Mutating a nanobody against a TusA family protein

The target was a sulfurtransferase of the TusA family from the Cyanobacteriota/Melainabacteria group. Its site spanned a strand, a helix face and the adjoining loops. All structures and outcomes here were computed, with effects coming from comparisons of predicted interfaces rather than from measurement.

Target sequence: MAALARFLGGSLLVADFELDLRGVACPMNFVKTRLFLDKIQEGDLVTVLLDGGEPVESVSESVVQDGHTLESKSEAAEGHFKLSIRKGRF

Starting nanobody, numbered sequentially along the chain: EVQLVESGGGLVQAGGFLRLSCELRGSISSSIFVAWFRQAPGKEREFVAGMIDVGLYAEFVKGRFTISRDNAKSTVYLQMSSLKPEDTAIYFCAREKGSGGSINNPESFYWGRGTQVTVSS

Structure prediction before any mutation:
């Protein structure tokens, strides 16, 4: 029962995840982002680390087109980008 | 029939490291999601890390753990470093039953029996 209670969440059903895709070229960076978004539930948050330029822009556009919410896009001090994506219904 | 056998747990001091292993019987495809979960006494089981070919991590991991796999040996690893007392738990290996399973559904996985990790301060 403890495992079932964890999956149902006592306070929130939202979890935070991190996915490092720096060095992964388009379109595989989006393919992998979609793959992991399919593994989590509506309302969960995944932070994806991406190279700047085409990777960050392409993934940003694609996740919104898939029905997810882009909650933030920020540049880290090291020069890579972080996208915070809230899992939508799809 | 799918069986998972974890090993590598033990007692370690804070700041230390451990490598957990999970041998999967019944072959492992490179396209199957594998994962580690953990459960501390009196706590809910929680996701730690999972992968197909890149790692997905719970935020609390903060770069301290790395999941990897060796498909030729049908083995999944969790390399744990910078261990903290709050990492004390039974660590379970998990393998999804089929594509499309969810981390949040325990019925989506075959489970190992777990290996104890104890981190002393």
């Amino acid at each position: 029962m403890a495992a079932l209670a964890r999956f149902l969440g006592g306070s929130l059903l939202v979890a935070d995840f991190e996915l490092d895709l720096r060095g992964v070229a388009c379109p595989m960076n989006f393919v992998k982002t979609r793959l992991f978004l399919d593994k989590i539930q509506e309302g969960d948050l995944v932070t994806v680390l991406l190279d700047g330029g085409e990777p960050v822009e392409s993934v940003s556009e694609s996740v919104v087109q898939d029905g997810h919410t882009l909650e933030s896009k920020s540049e880290a001090a090291e020069g890579h980008f972080k996208l915070s994506i809230r899992k939508g219904r799809f | 029939e799918v069986q998972l056998v974890e090993s590598g747990g033990g007692l370690v001091q804070a700041g230390g490291f451990l490598r957990l292993s999970c041998e999967l019987r019944g072959s492992i495809s490179s396209s199957i999601f594998v994962a580690w979960f953990r459960q501390a006494p009196g706590k809910e089981r929680e996701f730690v890390a999972g992968m197909i070919d890149v790692g997905l991590y719970a935020e609390f991991v903060k770069g301290r753990f790395t999941i990897s796999r060796d498909n030729a040996k049908s083995t999944v690893y969790l390399q744990m470093s910078s261990l903290k007392p709050e990492d004390t738990a039974i660590y379970f290996c998990a393998r999804e039953k089929g594509s499309g399973g969810s981390i949040n559904n325990p019925e989506s996985f075959y489970w190992g029996r777990g290996t104890q990790v104890t981190v002393s301060s």

The nanobody's CDR2 began against the target strand carrying Asp16, Phe17 and Glu18, and reached the helix bearing Lys32, Leu35, Phe36 and Lys39. CDR1 also met that helix, while CDR3 touched Lys39 and Gln41. Every mutation was made in the nanobody, and the residues it touched belong to the target. Each mutant was built on, and compared with, the best design so far.

1. The first mutant changed valine 54 to asparagine and glycine 55 to tyrosine, both in CDR2. The valine had rested on Phe36, and the glycine had only brushed Glu18, Leu19 and Asp20. The pair was expected to reduce affinity. No reliable pose emerged, leaving lost hydrophobic contact and crowding beside the strand as possible causes.

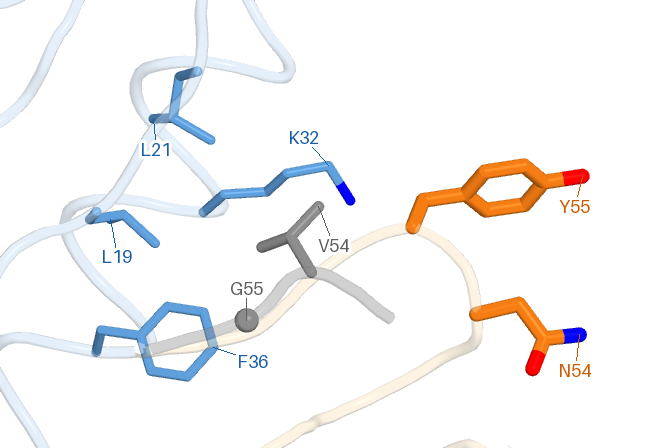
Valine 54 to asparagine and glycine 55 to tyrosine, overlaid on the earlier pose near Leu19, Lys32 and Phe36, with old side chains gray, new ones orange and target residues blue. Here and below, any dashes link polar atoms that lie close in one sampled model; only those that persist from model to model count as bonds in the text.

2. Leucine 56, packed against Phe17 and Phe36, went to tryptophan, as did glutamate 96 in CDR3, which had formed a salt bridge with Lys39. A large loss was predicted, and the complex could not be placed confidently. Either the bulky indole at 56 or the missing charge pair could have been responsible.

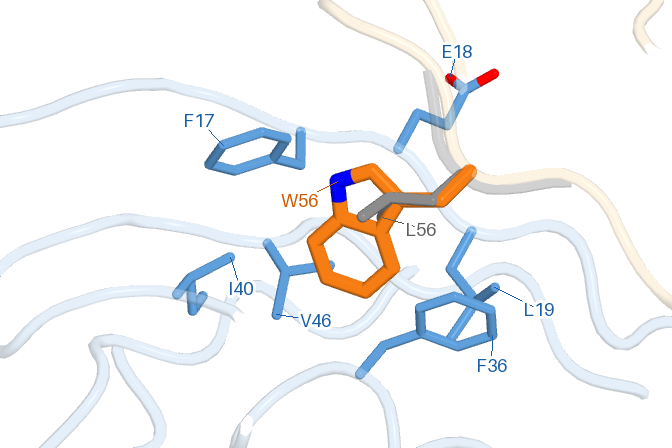
Leucine 56 to tryptophan, overlaid on the earlier pose among Phe17, Leu19 and Phe36.

3. Asparagine 104 to isoleucine replaced a CDR3 residue that had packed on Gln41 and hydrogen bonded to it. This single mutation was expected to reduce affinity sharply. The pose was uncertain, but isoleucine's side chain cannot hydrogen bond, suggesting that this position needed a polar group.

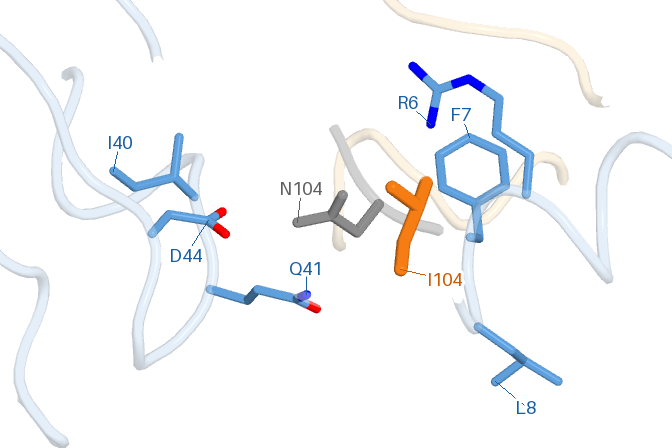
Asparagine 104 to isoleucine, overlaid on the earlier pose beside Ile40, Gln41 and Asp44.

4. Aspartate 53 to phenylalanine came with glycine 55 to serine. The aspartate had paired with Lys32, while the glycine had grazed the strand. The result was a large predicted loss, with no dependable pose. Removing the salt bridge was a plausible cause, although the backbone may also have needed glycine's flexibility.

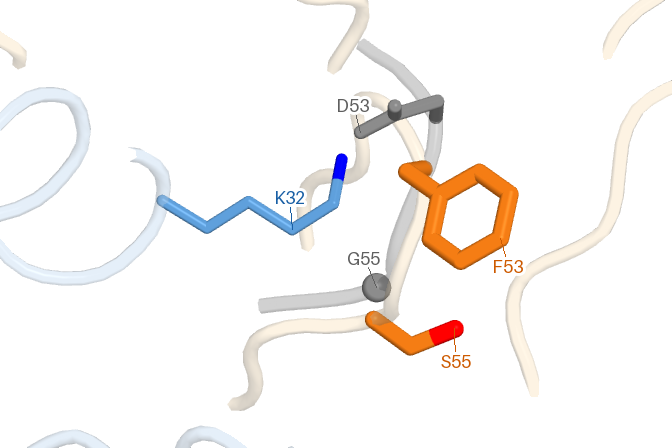
Aspartate 53 to phenylalanine and glycine 55 to serine, shown with Lys32.

5. Leucine 56 to isoleucine altered the contact with Phe17 and Phe36, and serine 102 to alanine changed a CDR3 residue that scarcely reached Lys39. Predicted affinity was essentially unchanged. Isoleucine kept both aromatic partners and added Glu18 and Leu19, but the pose shifted and the nanobody's Val54 left Phe36. These changes may have offset each other, and the starting design stayed.

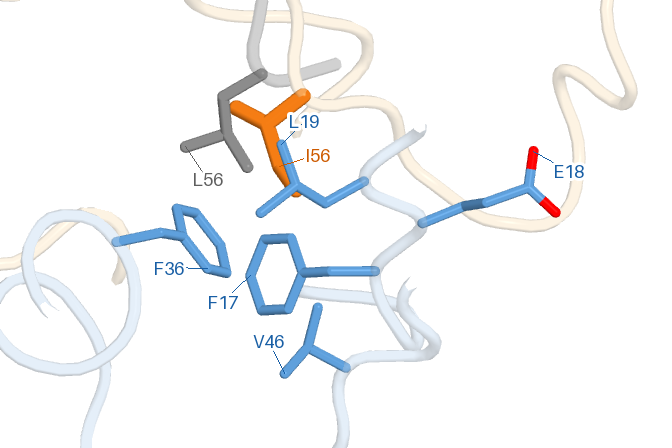
Leucine 56 to isoleucine among Phe17, Glu18, Leu19 and Phe36.

6. Next came leucine 56 to glutamate and proline 106 to aspartate. The leucine had touched Phe17 and Phe36, and the CDR3 proline had touched Phe7. Together they were expected to reduce affinity greatly. No trustworthy pose was found, but both put negative charges where nonpolar groups had met aromatic rings, which was probably costly.

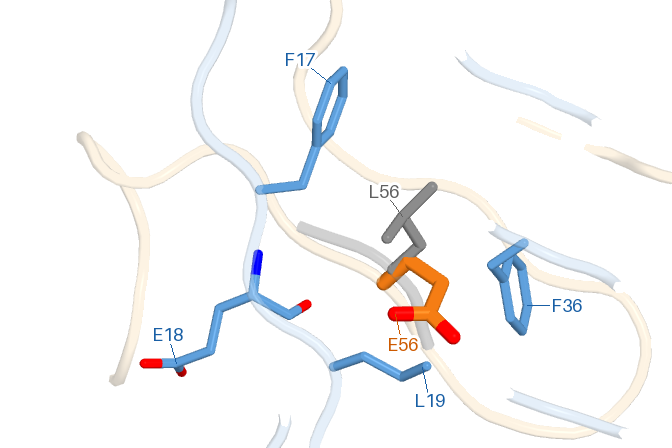
Leucine 56 to glutamate, overlaid on the earlier pose near Phe17 and Phe36.

7. In CDR1, phenylalanine 33 to glutamate replaced a ring lying against Phe36 and Lys39. The predicted loss was large, and the binding mode became uncertain. Although glutamate could in principle pair with the lysine, the position apparently depended more on nonpolar packing.

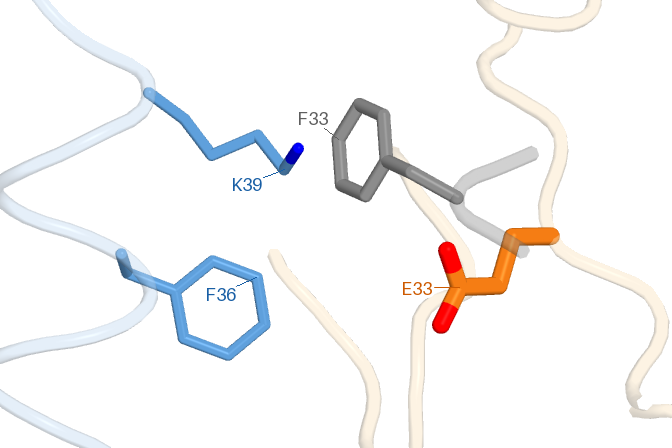
Phenylalanine 33 to glutamate, overlaid on the earlier pose beside Phe36 and Lys39.

8. Leucine 56 to isoleucine, at the Phe17 and Phe36 contact, was now combined with alanine 58 to leucine, where alanine had just grazed Asp16. This mutant was expected to reduce affinity markedly and gave no convincing pose. Isoleucine had been tolerated in mutant 5, so suspicion fell on the leucine, perhaps a poor neighbor for the acidic Asp16.

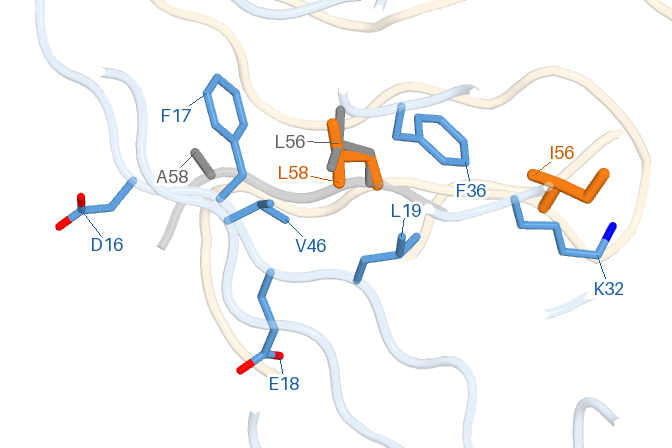
Leucine 56 to isoleucine and alanine 58 to leucine, overlaid on the earlier pose near Asp16, Phe17 and Phe36.

9. Phenylalanine 33 to glycine and valine 54 to tyrosine changed two residues that had packed on Phe36, the first also touching Lys39. A large predicted loss followed. Without a reliable pose the causes could not be separated, though deleting the ring at 33 probably left a gap against the helix.

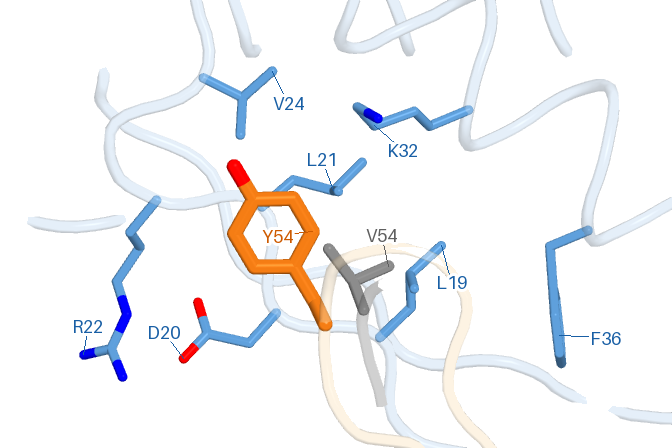
Valine 54 to tyrosine near Leu19, Leu21, Lys32 and Phe36.

10. Glutamate 59 to glutamine was paired with asparagine 104 to histidine. The glutamate had packed on Asp16 and shared a backbone hydrogen bond with it, and the asparagine had bonded to Gln41. This mutant was expected to enhance affinity greatly and became the best design so far. Glutamine kept the Asp16 contacts, packed on Phe17 and bonded to its backbone. Histidine packed on Ile40 and Gln41 and hydrogen bonded to Asp44. Both the new contacts and removing a negative charge beside Asp16 may have helped.

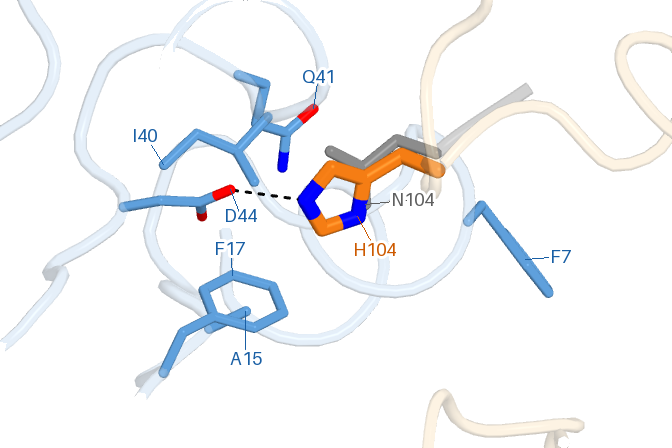
Asparagine 104 to histidine beside Ile40, Gln41 and Asp44.

11. Phenylalanine 33 to proline accompanied tyrosine 57 to arginine. The phenylalanine had lain on Phe36 and Lys39, and the tyrosine's backbone had bonded to that of Glu18. The prediction was a large loss. Arginine kept that bond and added a salt bridge to Glu18, but proline made no steady contact, and the nanobody's Ile52 and Val54 left Leu35 and Phe36. The lost helix packing seemed to outweigh the new charge pair.

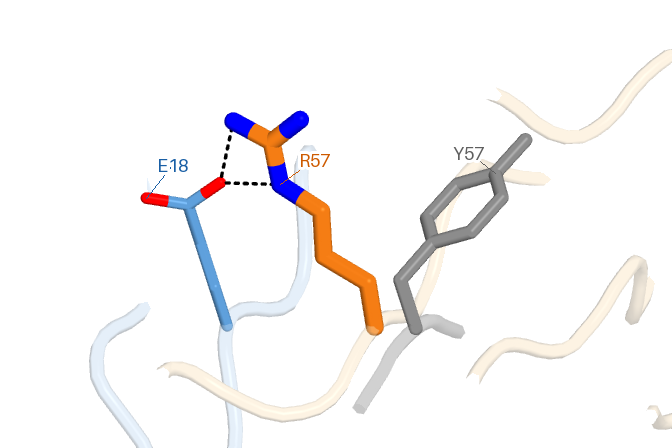
Tyrosine 57 to arginine beside Glu18.

12. Leucine 56 to phenylalanine was tried alone, again at the contact with Phe17 and Phe36. It brought a predicted gain and was carried forward. The ring kept both partners and also reached Leu19, Ile40 and Val46, apparently filling the hydrophobic space between strand and helix more completely.

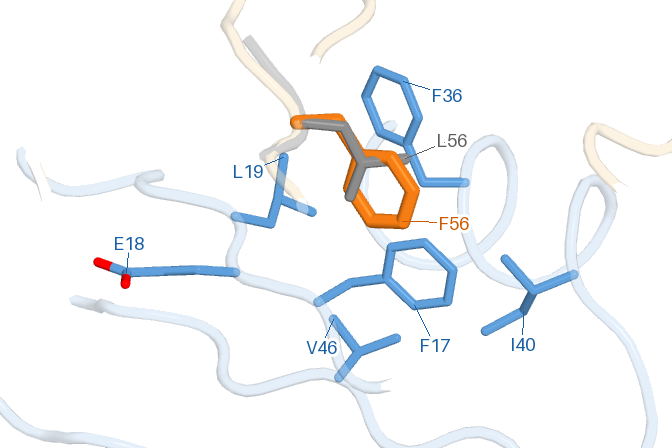
Leucine 56 to phenylalanine among Phe17, Leu19, Phe36, Ile40 and Val46.

13. Valine 54 to phenylalanine and phenylalanine 56 to valine swapped two side chains. The valine had been touching Lys32 and Phe36, and the ring had sat in the hydrophobic pocket. The swap was expected to reduce affinity. The new Phe54 met Leu19 and Lys32, while Val56 retained only Leu19 and Phe36, probably leaving the pocket underfilled.

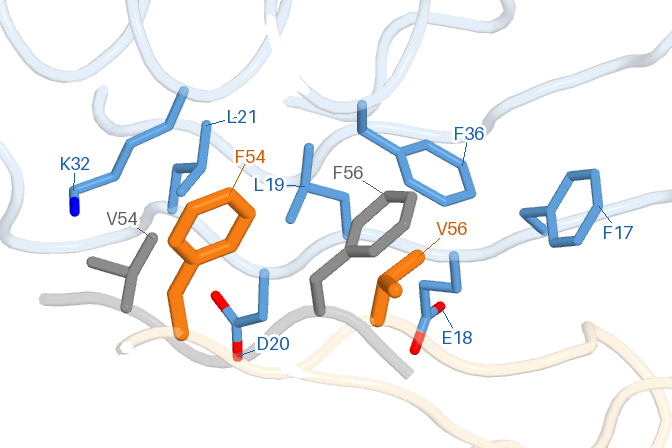
Valine 54 to phenylalanine and phenylalanine 56 to valine near Phe17, Leu19, Lys32 and Phe36.

14. Serine 102 to asparagine replaced a residue that by now hydrogen bonded to the backbone of Lys39. No appreciable change in affinity was predicted, and serine was kept. Asparagine only skimmed Lys39 and Ile40, but the nanobody's Ser99 picked up a hydrogen bond to Lys39, which may have compensated.

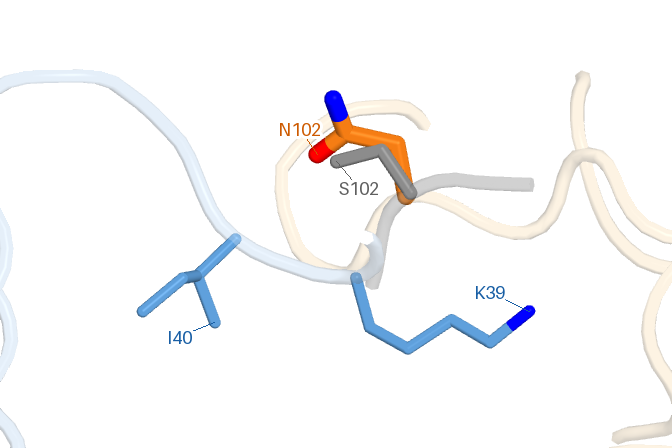
Serine 102 to asparagine near Lys39 and Ile40.

15. Glutamine 59 to glutamate was combined with isoleucine 103 to leucine. Glutamine had packed on Asp16 and Phe17, and isoleucine on Phe17, Lys39 and Ile40. This gave a large predicted loss. Both positions kept their backbone hydrogen bonds, but glutamate lost Phe17 and leucine lost Ile40. Looser packing and renewed repulsion from Asp16 may both have contributed.

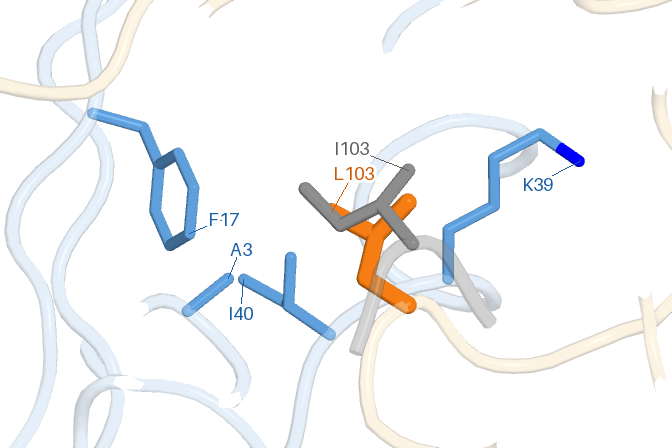
Isoleucine 103 to leucine near Phe17, Lys39 and Ile40.

16. Glutamine 59 to glutamate, at the Asp16 and Phe17 contact, was next paired with serine 102 to asparagine, at the bond to Lys39. Affinity was expected to fall. Glutamate again lost Phe17, and asparagine made only glancing contacts. Since the asparagine alone had been neutral, this pointed to the acid beside Asp16. The steeper drop in mutant 15 then suggested that leucine at 103 had carried its own cost.

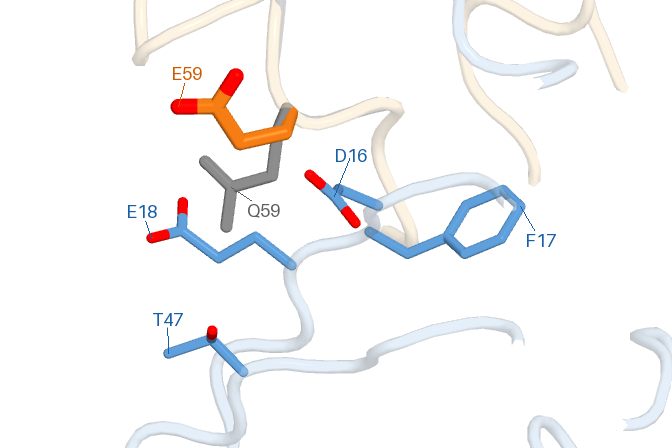
Glutamine 59 to glutamate beside Asp16, Phe17 and Glu18.

17. Glycine 55 to tyrosine and tyrosine 57 to histidine both lay along the target strand, which the glycine had brushed and the tyrosine had bonded through the Glu18 backbone. They were expected to reduce affinity substantially. Histidine added a hydrogen bond to Glu18, while Tyr55 still made little contact. The nanobody's Phe33 and Val54 lost Phe36, and its Phe56 lost Phe17, so the polar gain apparently came at the expense of hydrophobic packing.

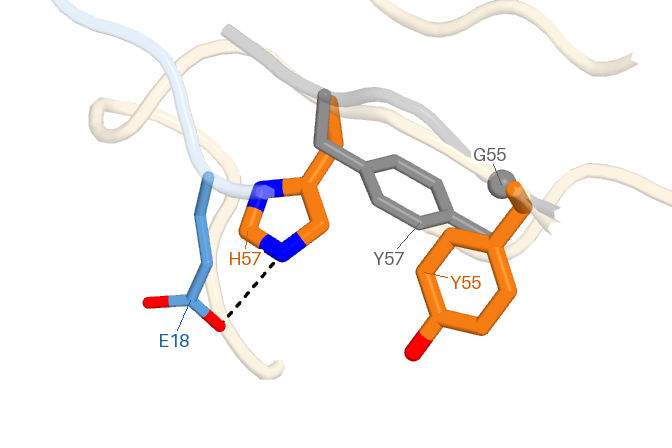
Glycine 55 to tyrosine and tyrosine 57 to histidine, shown with Glu18.

18. Isoleucine 52 to phenylalanine came with alanine 58 to arginine. The isoleucine had packed on Leu35, and the alanine had hardly reached Asp16 and Phe17. The pair was expected to enhance affinity and became the best design so far. Phenylalanine covered Leu35 and Lys39. Arginine packed on Ala15 and Phe17, bonded to the Asp16 backbone and formed a salt bridge with its side chain. Broader helix coverage and a complementary charge were both plausible contributors.

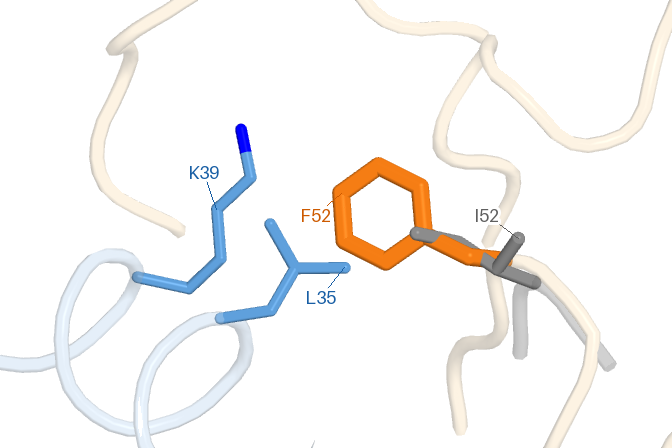
Isoleucine 52 to phenylalanine against Leu35 and Lys39.

19. Phenylalanine 52 to isoleucine was tried with histidine 104 to leucine. The ring had covered Leu35 and Lys39, and histidine had touched Ile40, Gln41 and Asp44. A loss was predicted. Isoleucine retained only Leu35, and leucine only Gln41, without the Asp44 hydrogen bond. This fitted the earlier hint that 104 preferred a polar side chain, although either mutation could have mattered.

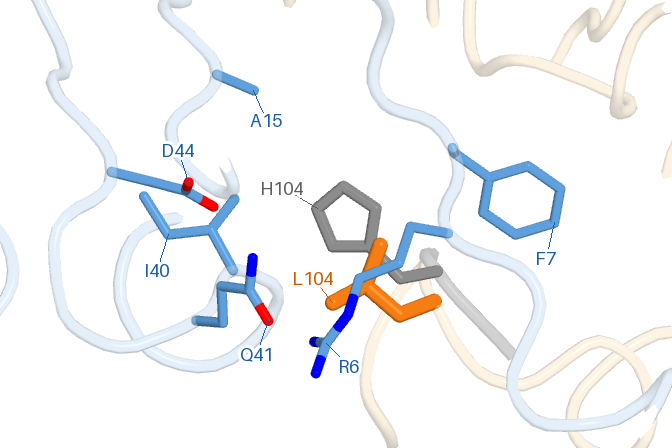
Histidine 104 to leucine near Ile40, Gln41 and Asp44.

The best design overall was mutant 18, carrying Phe52, Phe56, Arg58, Gln59 and His104. It had a confidently modelled interface and a large predicted gain in affinity over the start.

Final sequence: EVQLVESGGGLVQAGGFLRLSCELRGSISSSIFVAWFRQAPGKEREFVAGMFDVGFYRQFVKGRFTISRDNAKSTVYLQMSSLKPEDTAIYFCAREKGSGGSIHNPESFYWGRGTQVTVSS

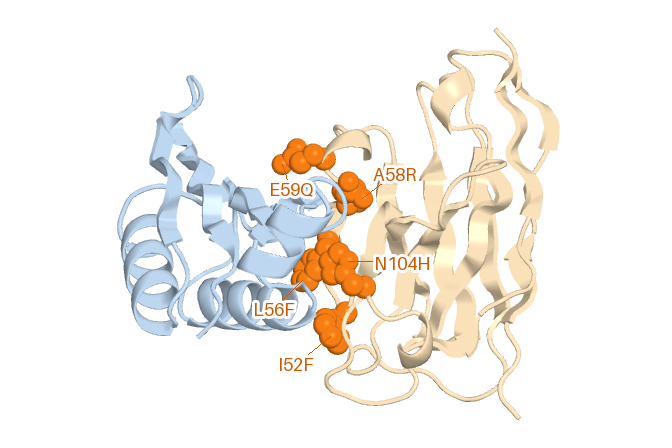
The final complex, with the target pale blue, the nanobody pale orange and side chains that differ from the start as orange spheres.

The predictions favored a binder that covered the hydrophobic surface around the target's Phe17, Leu19, Leu35, Phe36 and Ile40. That meant phenylalanine at nanobody positions 33 and 56, probably also at 52, and isoleucine at 103. Along the target strand, they favored backbone pairing through 57 and 59, with neutral glutamine at 59 and probably arginine at 58 to complement Asp16. At 104, histidine offered both packing and a hydrogen bond to Asp44. The best design also kept Asp53 and Glu96 paired with the target's Lys32 and Lys39, and glycine at 55, though none was tested alone. Position 102 was more forgiving. The predictions argued against acids at the hydrophobic contacts or beside Asp16, aliphatic side chains at 104, and extra contacts with Glu18 that came with lost packing on the helix.